User: The target is the Transcription regulator AsnC/Lrp ligand binding domain-containing protein from unclassified Duganella, possibly just one domain of it.

Target: MVAEGAVLGFEARIDHAALGLHLQAYIDIKLKSGTNTHEFEEIVKTIPGVLEVALLTGNYDGLLRVACKDQAHLLRLIDTLRDRAGVQDTYSRVILHQTPVHAPLSVTE

Starting binder: HNKGRRLMNKEDKEQFRKHLENAPKDEIPELVGWVFEKYVNKFKLDDILKVAREYYEERGKYEELKAFEEAFEEIKKRLGL

Co-folded model of the target and the binder:
Amino acid sequence: MVAEGAVLGFEARIDHAALGLHLQAYIDIKLKSGTNTHEFEEIVKTIPGVLEVALLTGNYDGLLRVACKDQAHLLRLIDTLRDRAGVQDTYSRVILHQTPVHAPLSVTE
Amino acid sequence: HNKGRRLMNKEDKEQFRKHLENAPKDEIPELVGWVFEKYVNKFKLDDILKVAREYYEERGKYEELKAFEEAFEEIKKRLGL
Repeated sequence: MVAEGAVLGFEARIDHAALGLHLQAYIDIKLKSGTNTHEFEEIVKTIPGVLEVALLTGNYDGLLRVACKDQAHLLRLIDTLRDRAGVQDTYSRVILHQTPVHAPLSVTE
Repeated sequence: HNKGRRLMNKEDKEQFRKHLENAPKDEIPELVGWVFEKYVNKFKLDDILKVAREYYEERGKYEELKAFEEAFEEIKKRLGL
């Protein structure tokens, strides 16, 4: 039973392959000097293929998870990031397999 | 299933139209796959298609509309919706 407020809901996860999106990747990005991070995030939200964006500490400024048709599509998405989102450098890693670990819900505060 | 799906409000439509605008003509099938990933759990399928149809018709992009509708129906059928 789903208790109100403690569980935010349930959604079916769609197999990306059934959607024709056969390749997922993480893309580390480094932004051009002076790029506004809020503007970066707003632009990235408008780019088809981007599933998630995170801003990071360390050598890279952000991490994207993307879903694409194939490697050619991934390349075009990277070009779009450079052309439109203030991205200077990218480092792409194709996701070969991904397994959720733990914990649909936690009652810890 | 349609439980919890809603119609797009003004802000939803603006964001959706930006996704449509940002997709190249020859990537419409990929765009539709993305539309299902991003929108199908939140919004009614008929409304998604209606908004897309309005977008392409207003701009005279009839080839894009045809490609969108074909891919939409194919994925809808593949998912059993």

Expert: Every structure and outcome here is a prediction, with no measured affinity behind it.

User: What does E30P do?

Expert: The binder's Glu30, in helix 2, has no assignable contacts, because the starting design cannot be docked with confidence. The candidate performs about the same in silico. Its placement is equally uncertain, so the start remains the working design.

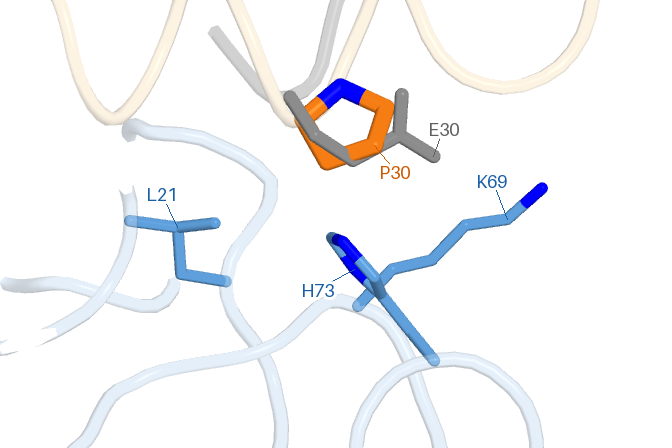
E30P near target Leu21, Lys69 and His73, with the old side chain gray, the new one orange and target residues blue. Only one of the repeated predictions is pictured each time, with dashes for its possible hydrogen bonds; the text follows the consensus of the predictions, so the two can differ.

User: And E27S/F36L?

Expert: Neither the binder's loop residue Glu27 nor Phe36 in helix 2 has a known partner yet. The pair underperforms in silico and is dropped. With no reliable pose, contacts cannot explain why.

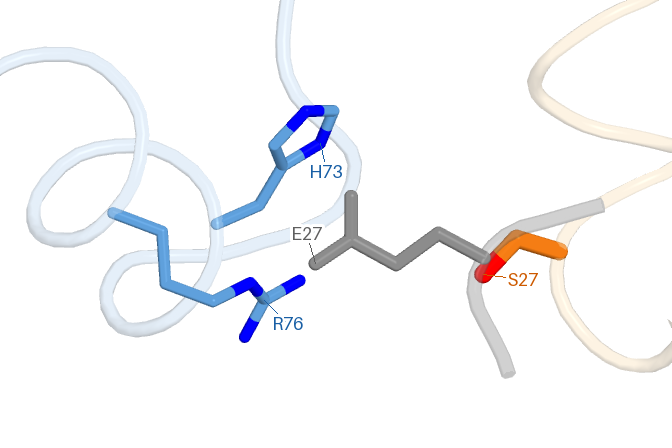
E27S near target His73 and Arg76.

User: What about W34Y?

Expert: Trp34, also in binder helix 2, likewise has no defined contacts. This candidate outperforms the start in silico and becomes the working design. A credible pose emerges, with Tyr34 lying against target Pro48 and Gly49 and hydrogen bonding to the Val50 backbone. The smaller ring and its hydroxyl probably fit this loop better.

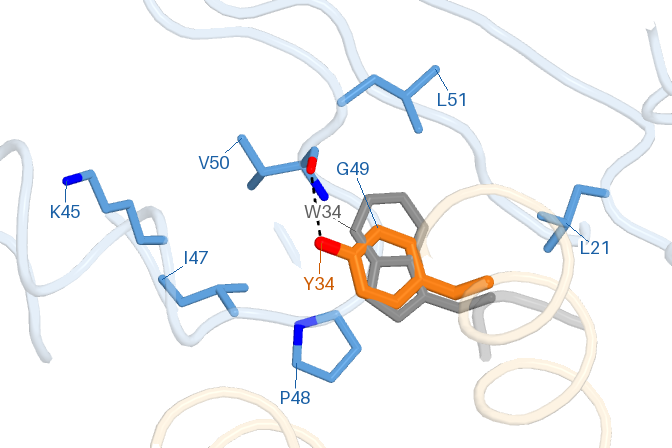
W34Y near target Pro48, Gly49 and Val50.

User: How does F36M fare?

Expert: The binder's Phe36 now rests against target Leu19. Methionine underperforms by a wide margin in silico, and the pose becomes uncertain. A flexible chain may be unable to replace the ring's broad, rigid surface.

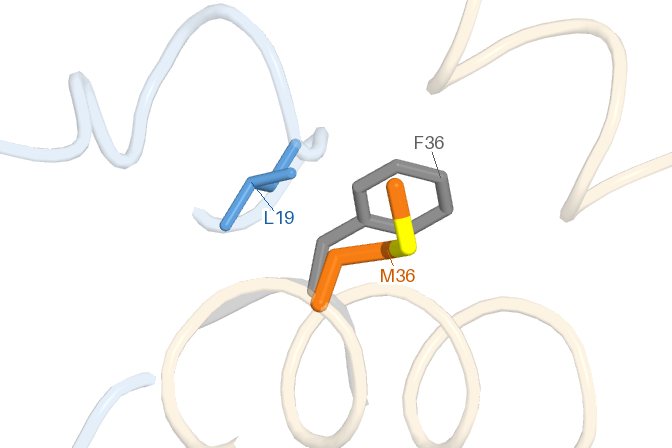
F36M near target Leu19.

User: E27D keeps the charge. What happens?

Expert: The binder's Glu27 lies along target Arg76 and forms a salt bridge with it. In silico, aspartate underperforms severely. No dependable pose remains, which suggests that charge is insufficient when the side chain is a carbon shorter.

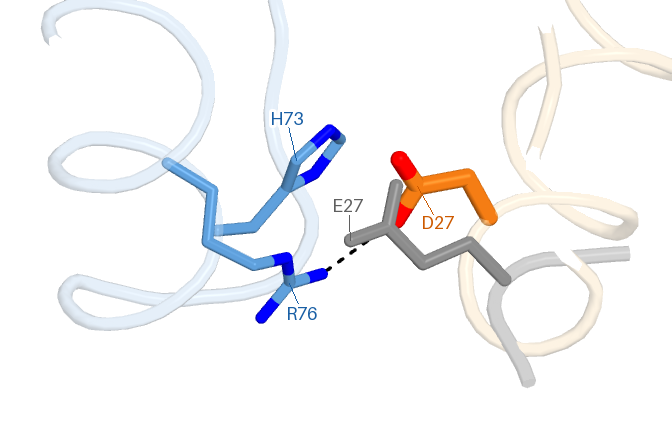
E27D near target His73 and Arg76.

User: What comes of A23I/E37N/N41R?

Expert: The binder's loop residue Ala23 grazes target Pro48. In helix 2, Glu37 contacts target His16 and Leu51, while Asn41 meets target Glu11 and Ala12, hydrogen bonding to the latter's backbone. The trio heavily underperforms in silico. Docking turns unreliable, and no single substitution can be blamed.

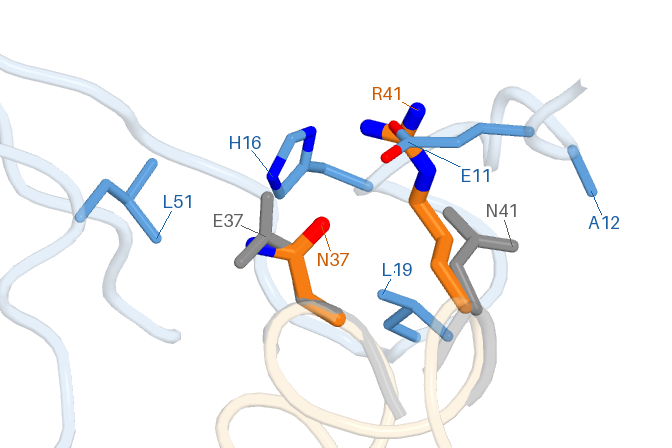
E37N and N41R, overlaid on the earlier pose, near target Glu11, Ala12, His16 and Leu51.

User: And E37S alone?

Expert: This removes the binder glutamate that lies against target His16 and Leu51. The candidate roughly matches the working design in silico and is not adopted. Ser37 hydrogen bonds to His16, perhaps offsetting the lost packing, so the acid seems dispensable.

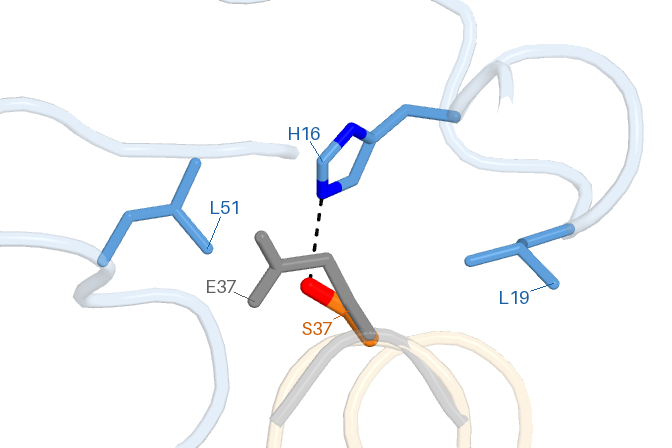
E37S near target His16, Leu19 and Leu51.

User: What about F36N/E37I?

Expert: Binder Phe36 covers target Leu19, and Glu37 adjoins target His16 and Leu51. Together the substitutions underperform badly in silico, leaving no trustworthy pose. Losing the ring is a plausible cause, given F36M, but isoleucine may contribute.

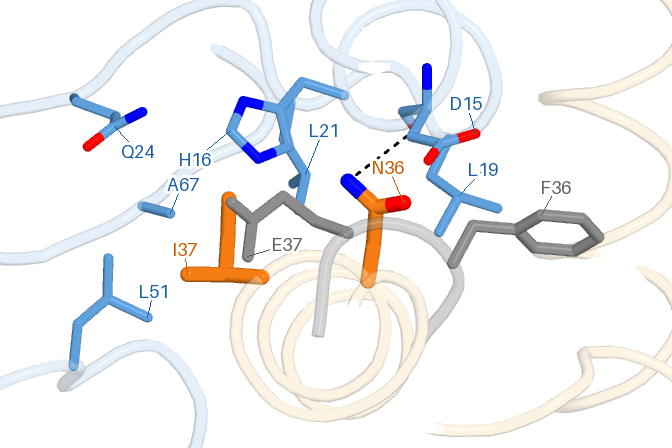
F36N and E37I near target His16, Leu19 and Leu51.

User: How about G33W/E37S/I75R?

Expert: Besides Glu37 with its His16 and Leu51 partners, this replaces binder Gly33 in helix 2, which brushes target Leu19 and Leu21, and Ile75 in helix 4, which leans on Leu19. The candidate greatly underperforms in silico and cannot be placed reliably. Since E37S alone is tolerated, suspicion falls on tryptophan's bulk or arginine's charge beside these leucines.

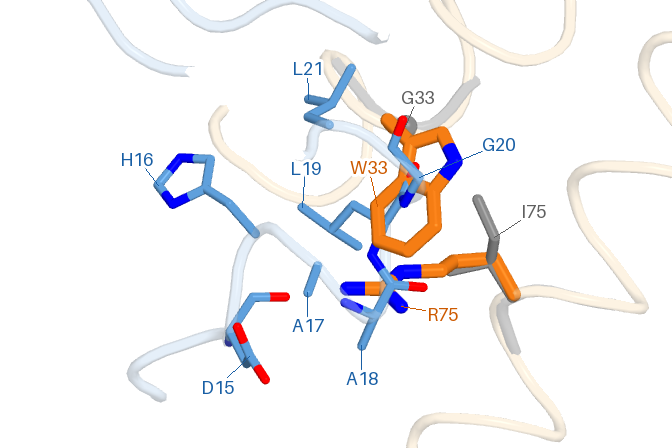
G33W and I75R, overlaid on the earlier pose, near target Leu19 and Leu21.

User: What does L79E do?

Expert: Leu79, in binder helix 4, makes a nonpolar contact with target Ile14. Glutamate underperforms sharply in silico. The pose is no longer clear, probably because burying a carboxylate against isoleucine is costly.

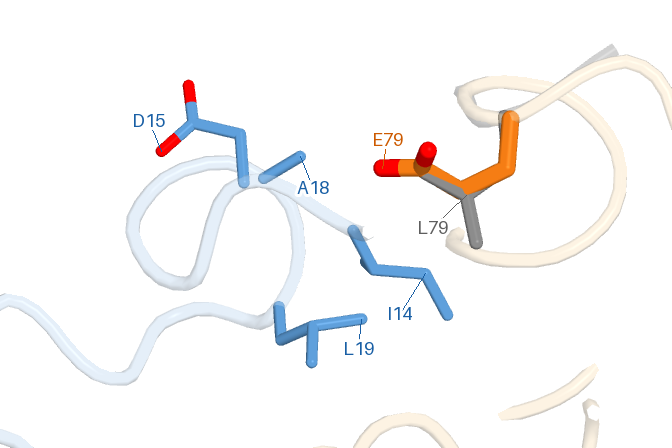
L79E, overlaid on the earlier pose, near target Ile14 and Leu19.

User: And E27R?

Expert: It replaces the binder's salt-bridge partner for target Arg76. In silico it underperforms by a large margin, with no settled pose. Repulsion between the two arginines is the likely reason.

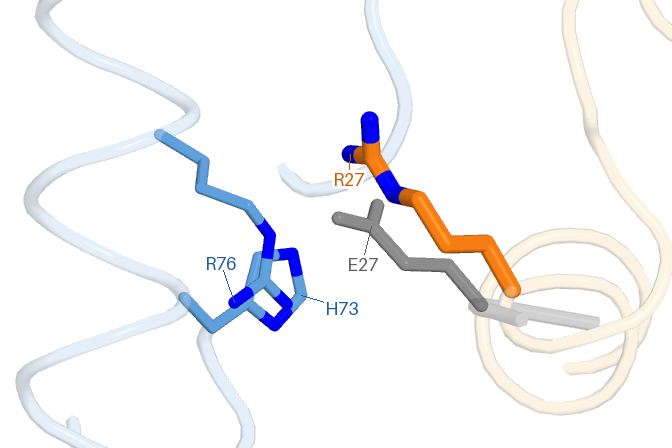
E27R near target His73 and Arg76.

User: What does E30P do with Tyr34 present?

Expert: Binder Glu30 now touches target Lys69 and His73, forming a salt bridge with the lysine. This time proline outperforms glutamate in silico and joins the working design. Pro30 keeps both neighbors but gives up the bridge. Proline often suits a helix's first turn, so it may stiffen this segment, a benefit that perhaps shows only once the binder has a defined pose.

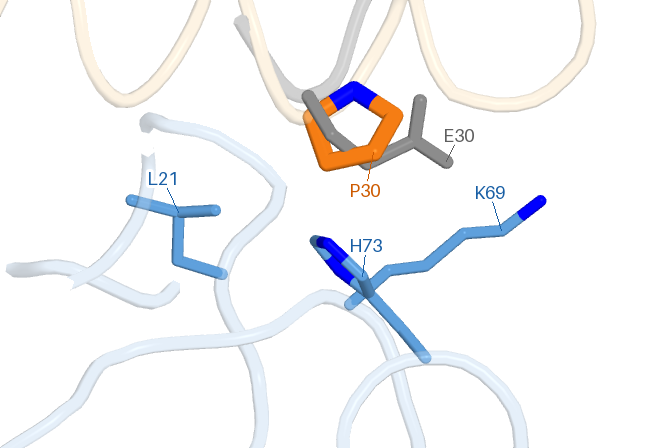
E30P near target Leu21, Lys69 and His73.

User: What about Q15L/E37L?

Expert: Gln15, in binder helix 1, hydrogen bonds to the target's Lys45 backbone, and Glu37 currently sits against target His16 and Leu19. The pair outperforms the working design in silico, and both leucines are kept. Leu15 nestles against target Lys45 and Thr46, Leu37 adds target Leu21, and binder His19 gains contact with target Ile47. More nonpolar burial probably helps, though the credit cannot be divided.

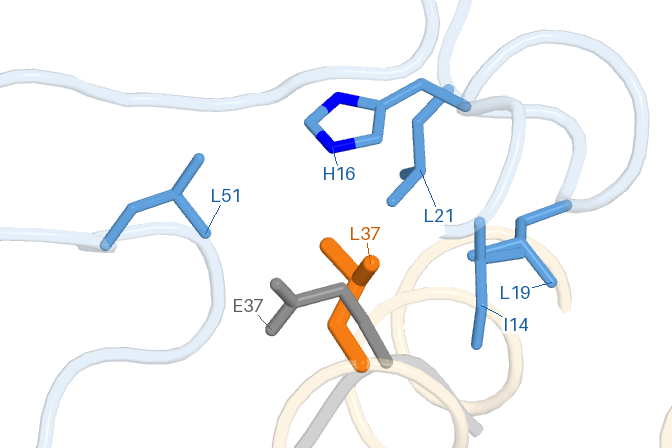
E37L near target His16, Leu19 and Leu21.

User: How does H19S/R78K fare?

Expert: His19, in binder helix 1, hydrogen bonds to the target's Lys45 backbone and covers Thr46, Ile47 and Pro48. Arg78, in binder helix 4, touches target Ala18 and bonds to its backbone. The candidate underperforms drastically in silico. Both replacements only skim the target, and binder Leu15 loses target Thr46. Binder Lys38 gains a bond to the Lys45 backbone, apparently too little to offset the two lost.

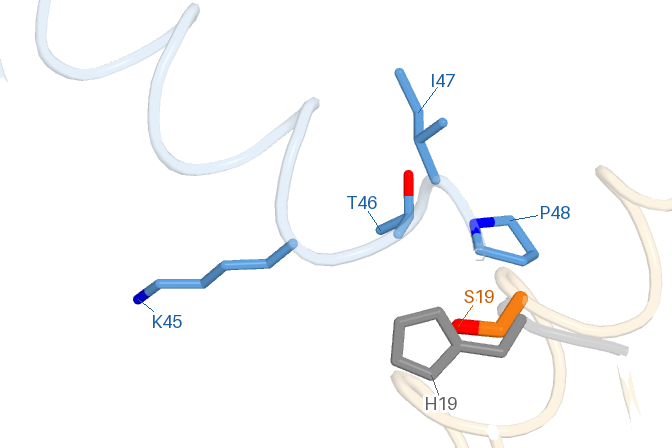
H19S near target Lys45, Thr46 and Pro48.

User: And A23L/E27K/P30I?

Expert: Binder Ala23 lightly touches target Pro48, Glu27 pairs with target Arg76, and Pro30 meets target Lys69 and His73. In silico, this combination underperforms severely and loses its defined pose. Lysine facing Arg76 echoes E27R, although the other substitutions may also hurt.

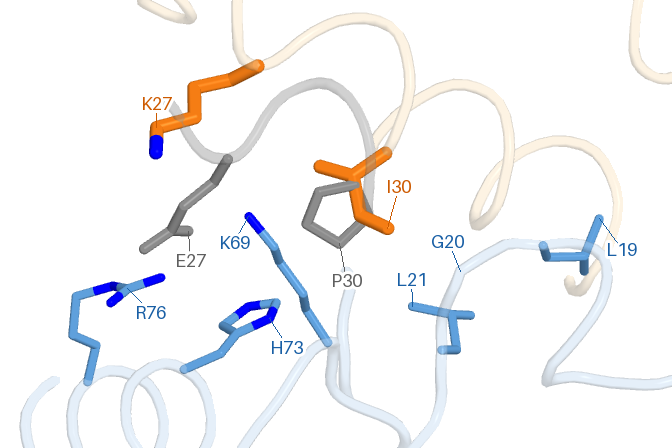
E27K and P30I near target Lys69, His73 and Arg76.

User: What happens with R78L?

Expert: Binder Arg78 offers target Ala18 both packing and a backbone hydrogen bond. Leucine underperforms in silico. It still touches Ala18 but cannot donate that bond, which likely explains the decline.

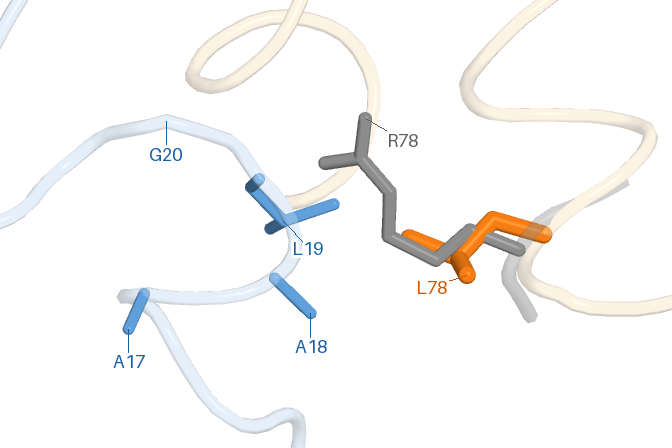
R78L near target Ala18 and Leu19.

User: What about E27F/R78L?

Expert: This changes the binder residues that bond to target Arg76 and Ala18. The pair underperforms in silico, as R78L does alone. Phe27 spreads over target Ala72, His73 and Arg76, Leu78 touches Ala18, and binder Tyr34 loses contact with target Leu51. The pose survives, so broad packing may partly replace the salt bridge.

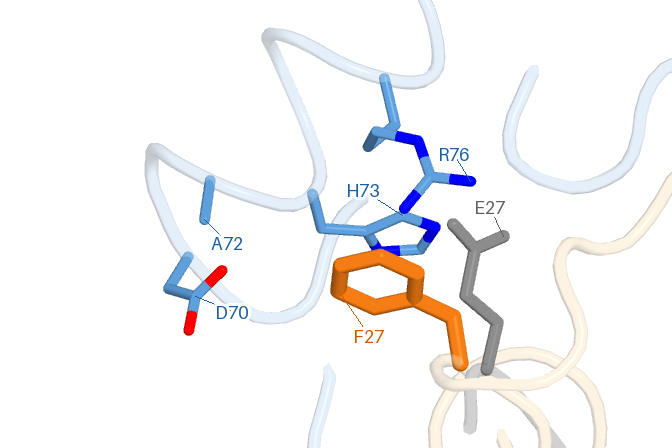
E27F near target Ala72, His73 and Arg76.

User: And D26E?

Expert: The binder's loop residue Asp26 has no lasting contact with the target. In silico the candidate is about level with the working design, which stays unchanged. Glu26 finds no steady partner either, consistent with a position outside the interface.

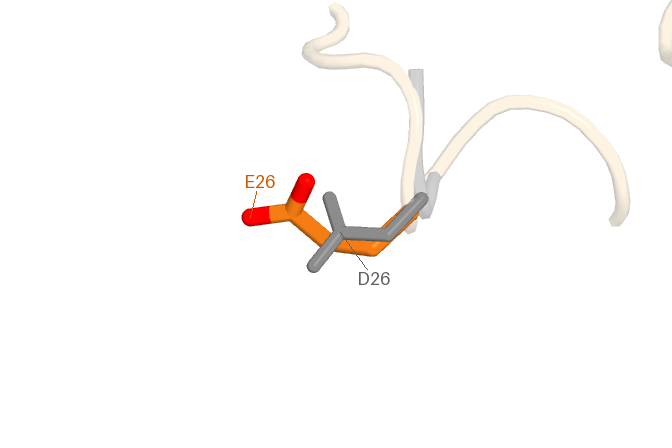
D26E, with no target residue close enough to be drawn.

User: What comes of H19Q/P29E/N41E?

Expert: Binder His19 bonds to the target's Lys45 backbone and contacts Thr46 through Pro48. Pro29, in binder helix 2, has no steady partner, and Asn41 now only grazes target Glu11 and Ala12. The candidate outperforms the working design in silico, and all three substitutions are kept. Gln19 retains the hydrogen bond and the Thr46 contact, while Glu29 brushes target Lys69 and Glu41 brushes Ala12. Attraction to Lys69 might help, but these contacts do not clearly explain the gain.

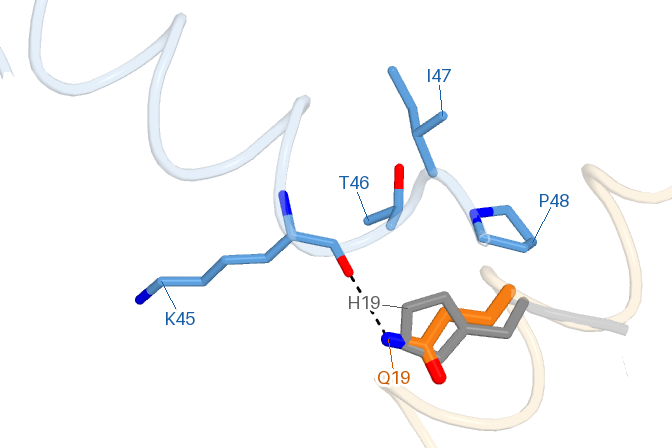
H19Q near target Lys45, Thr46, Ile47 and Pro48.

User: Which design is best overall?

Expert: This last candidate, carrying Q15L/H19Q/P29E/E30P/W34Y/E37L/N41E. It far outperforms the start in silico and has a confidently predicted interface.

Final binder: HNKGRRLMNKEDKELFRKQLENAPKDEIEPLVGYVFLKYVEKFKLDDILKVAREYYEERGKYEELKAFEEAFEEIKKRLGL

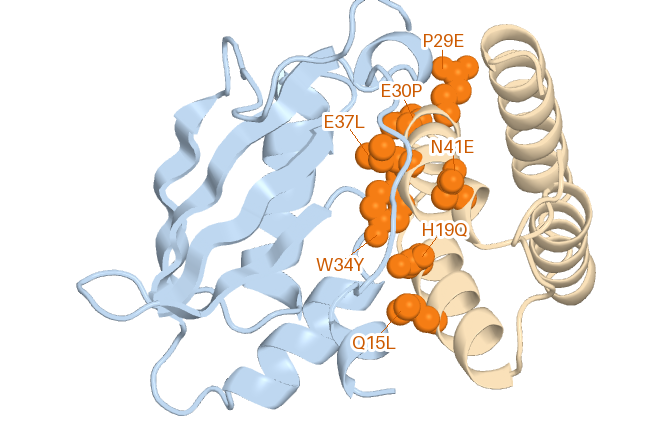
The final complex, with the target pale blue, the binder pale orange and side chains that differ from the start as orange spheres.

User: What does this target want from a binder?

Expert: The predictions favor tyrosine at binder position 34, against target Pro48, Gly49 and Leu51 and bonded to the Val50 backbone. Around target Leu19 and Ile14, they favor nonpolar binder residues: Phe36, Ile75, Leu79 and, adopted alongside Leu15, Leu37. Binder Pro30 suits target Lys69 and His73.

They also favor polar side chains with enough reach: binder Glu27 for target Arg76, Arg78 for the Ala18 backbone, and glutamine or histidine at 19 for the Lys45 backbone. In the final model, binder Asn22 adds hydrogen bonds to target Thr46 and Arg84, and Lys38 to the Leu51 backbone, though neither is varied.

The predictions argue against a positive charge or a shorter acid at binder position 27, charge in the nonpolar patch, removing the Phe36 ring, and giving up the backbone hydrogen bonds from positions 19 and 78.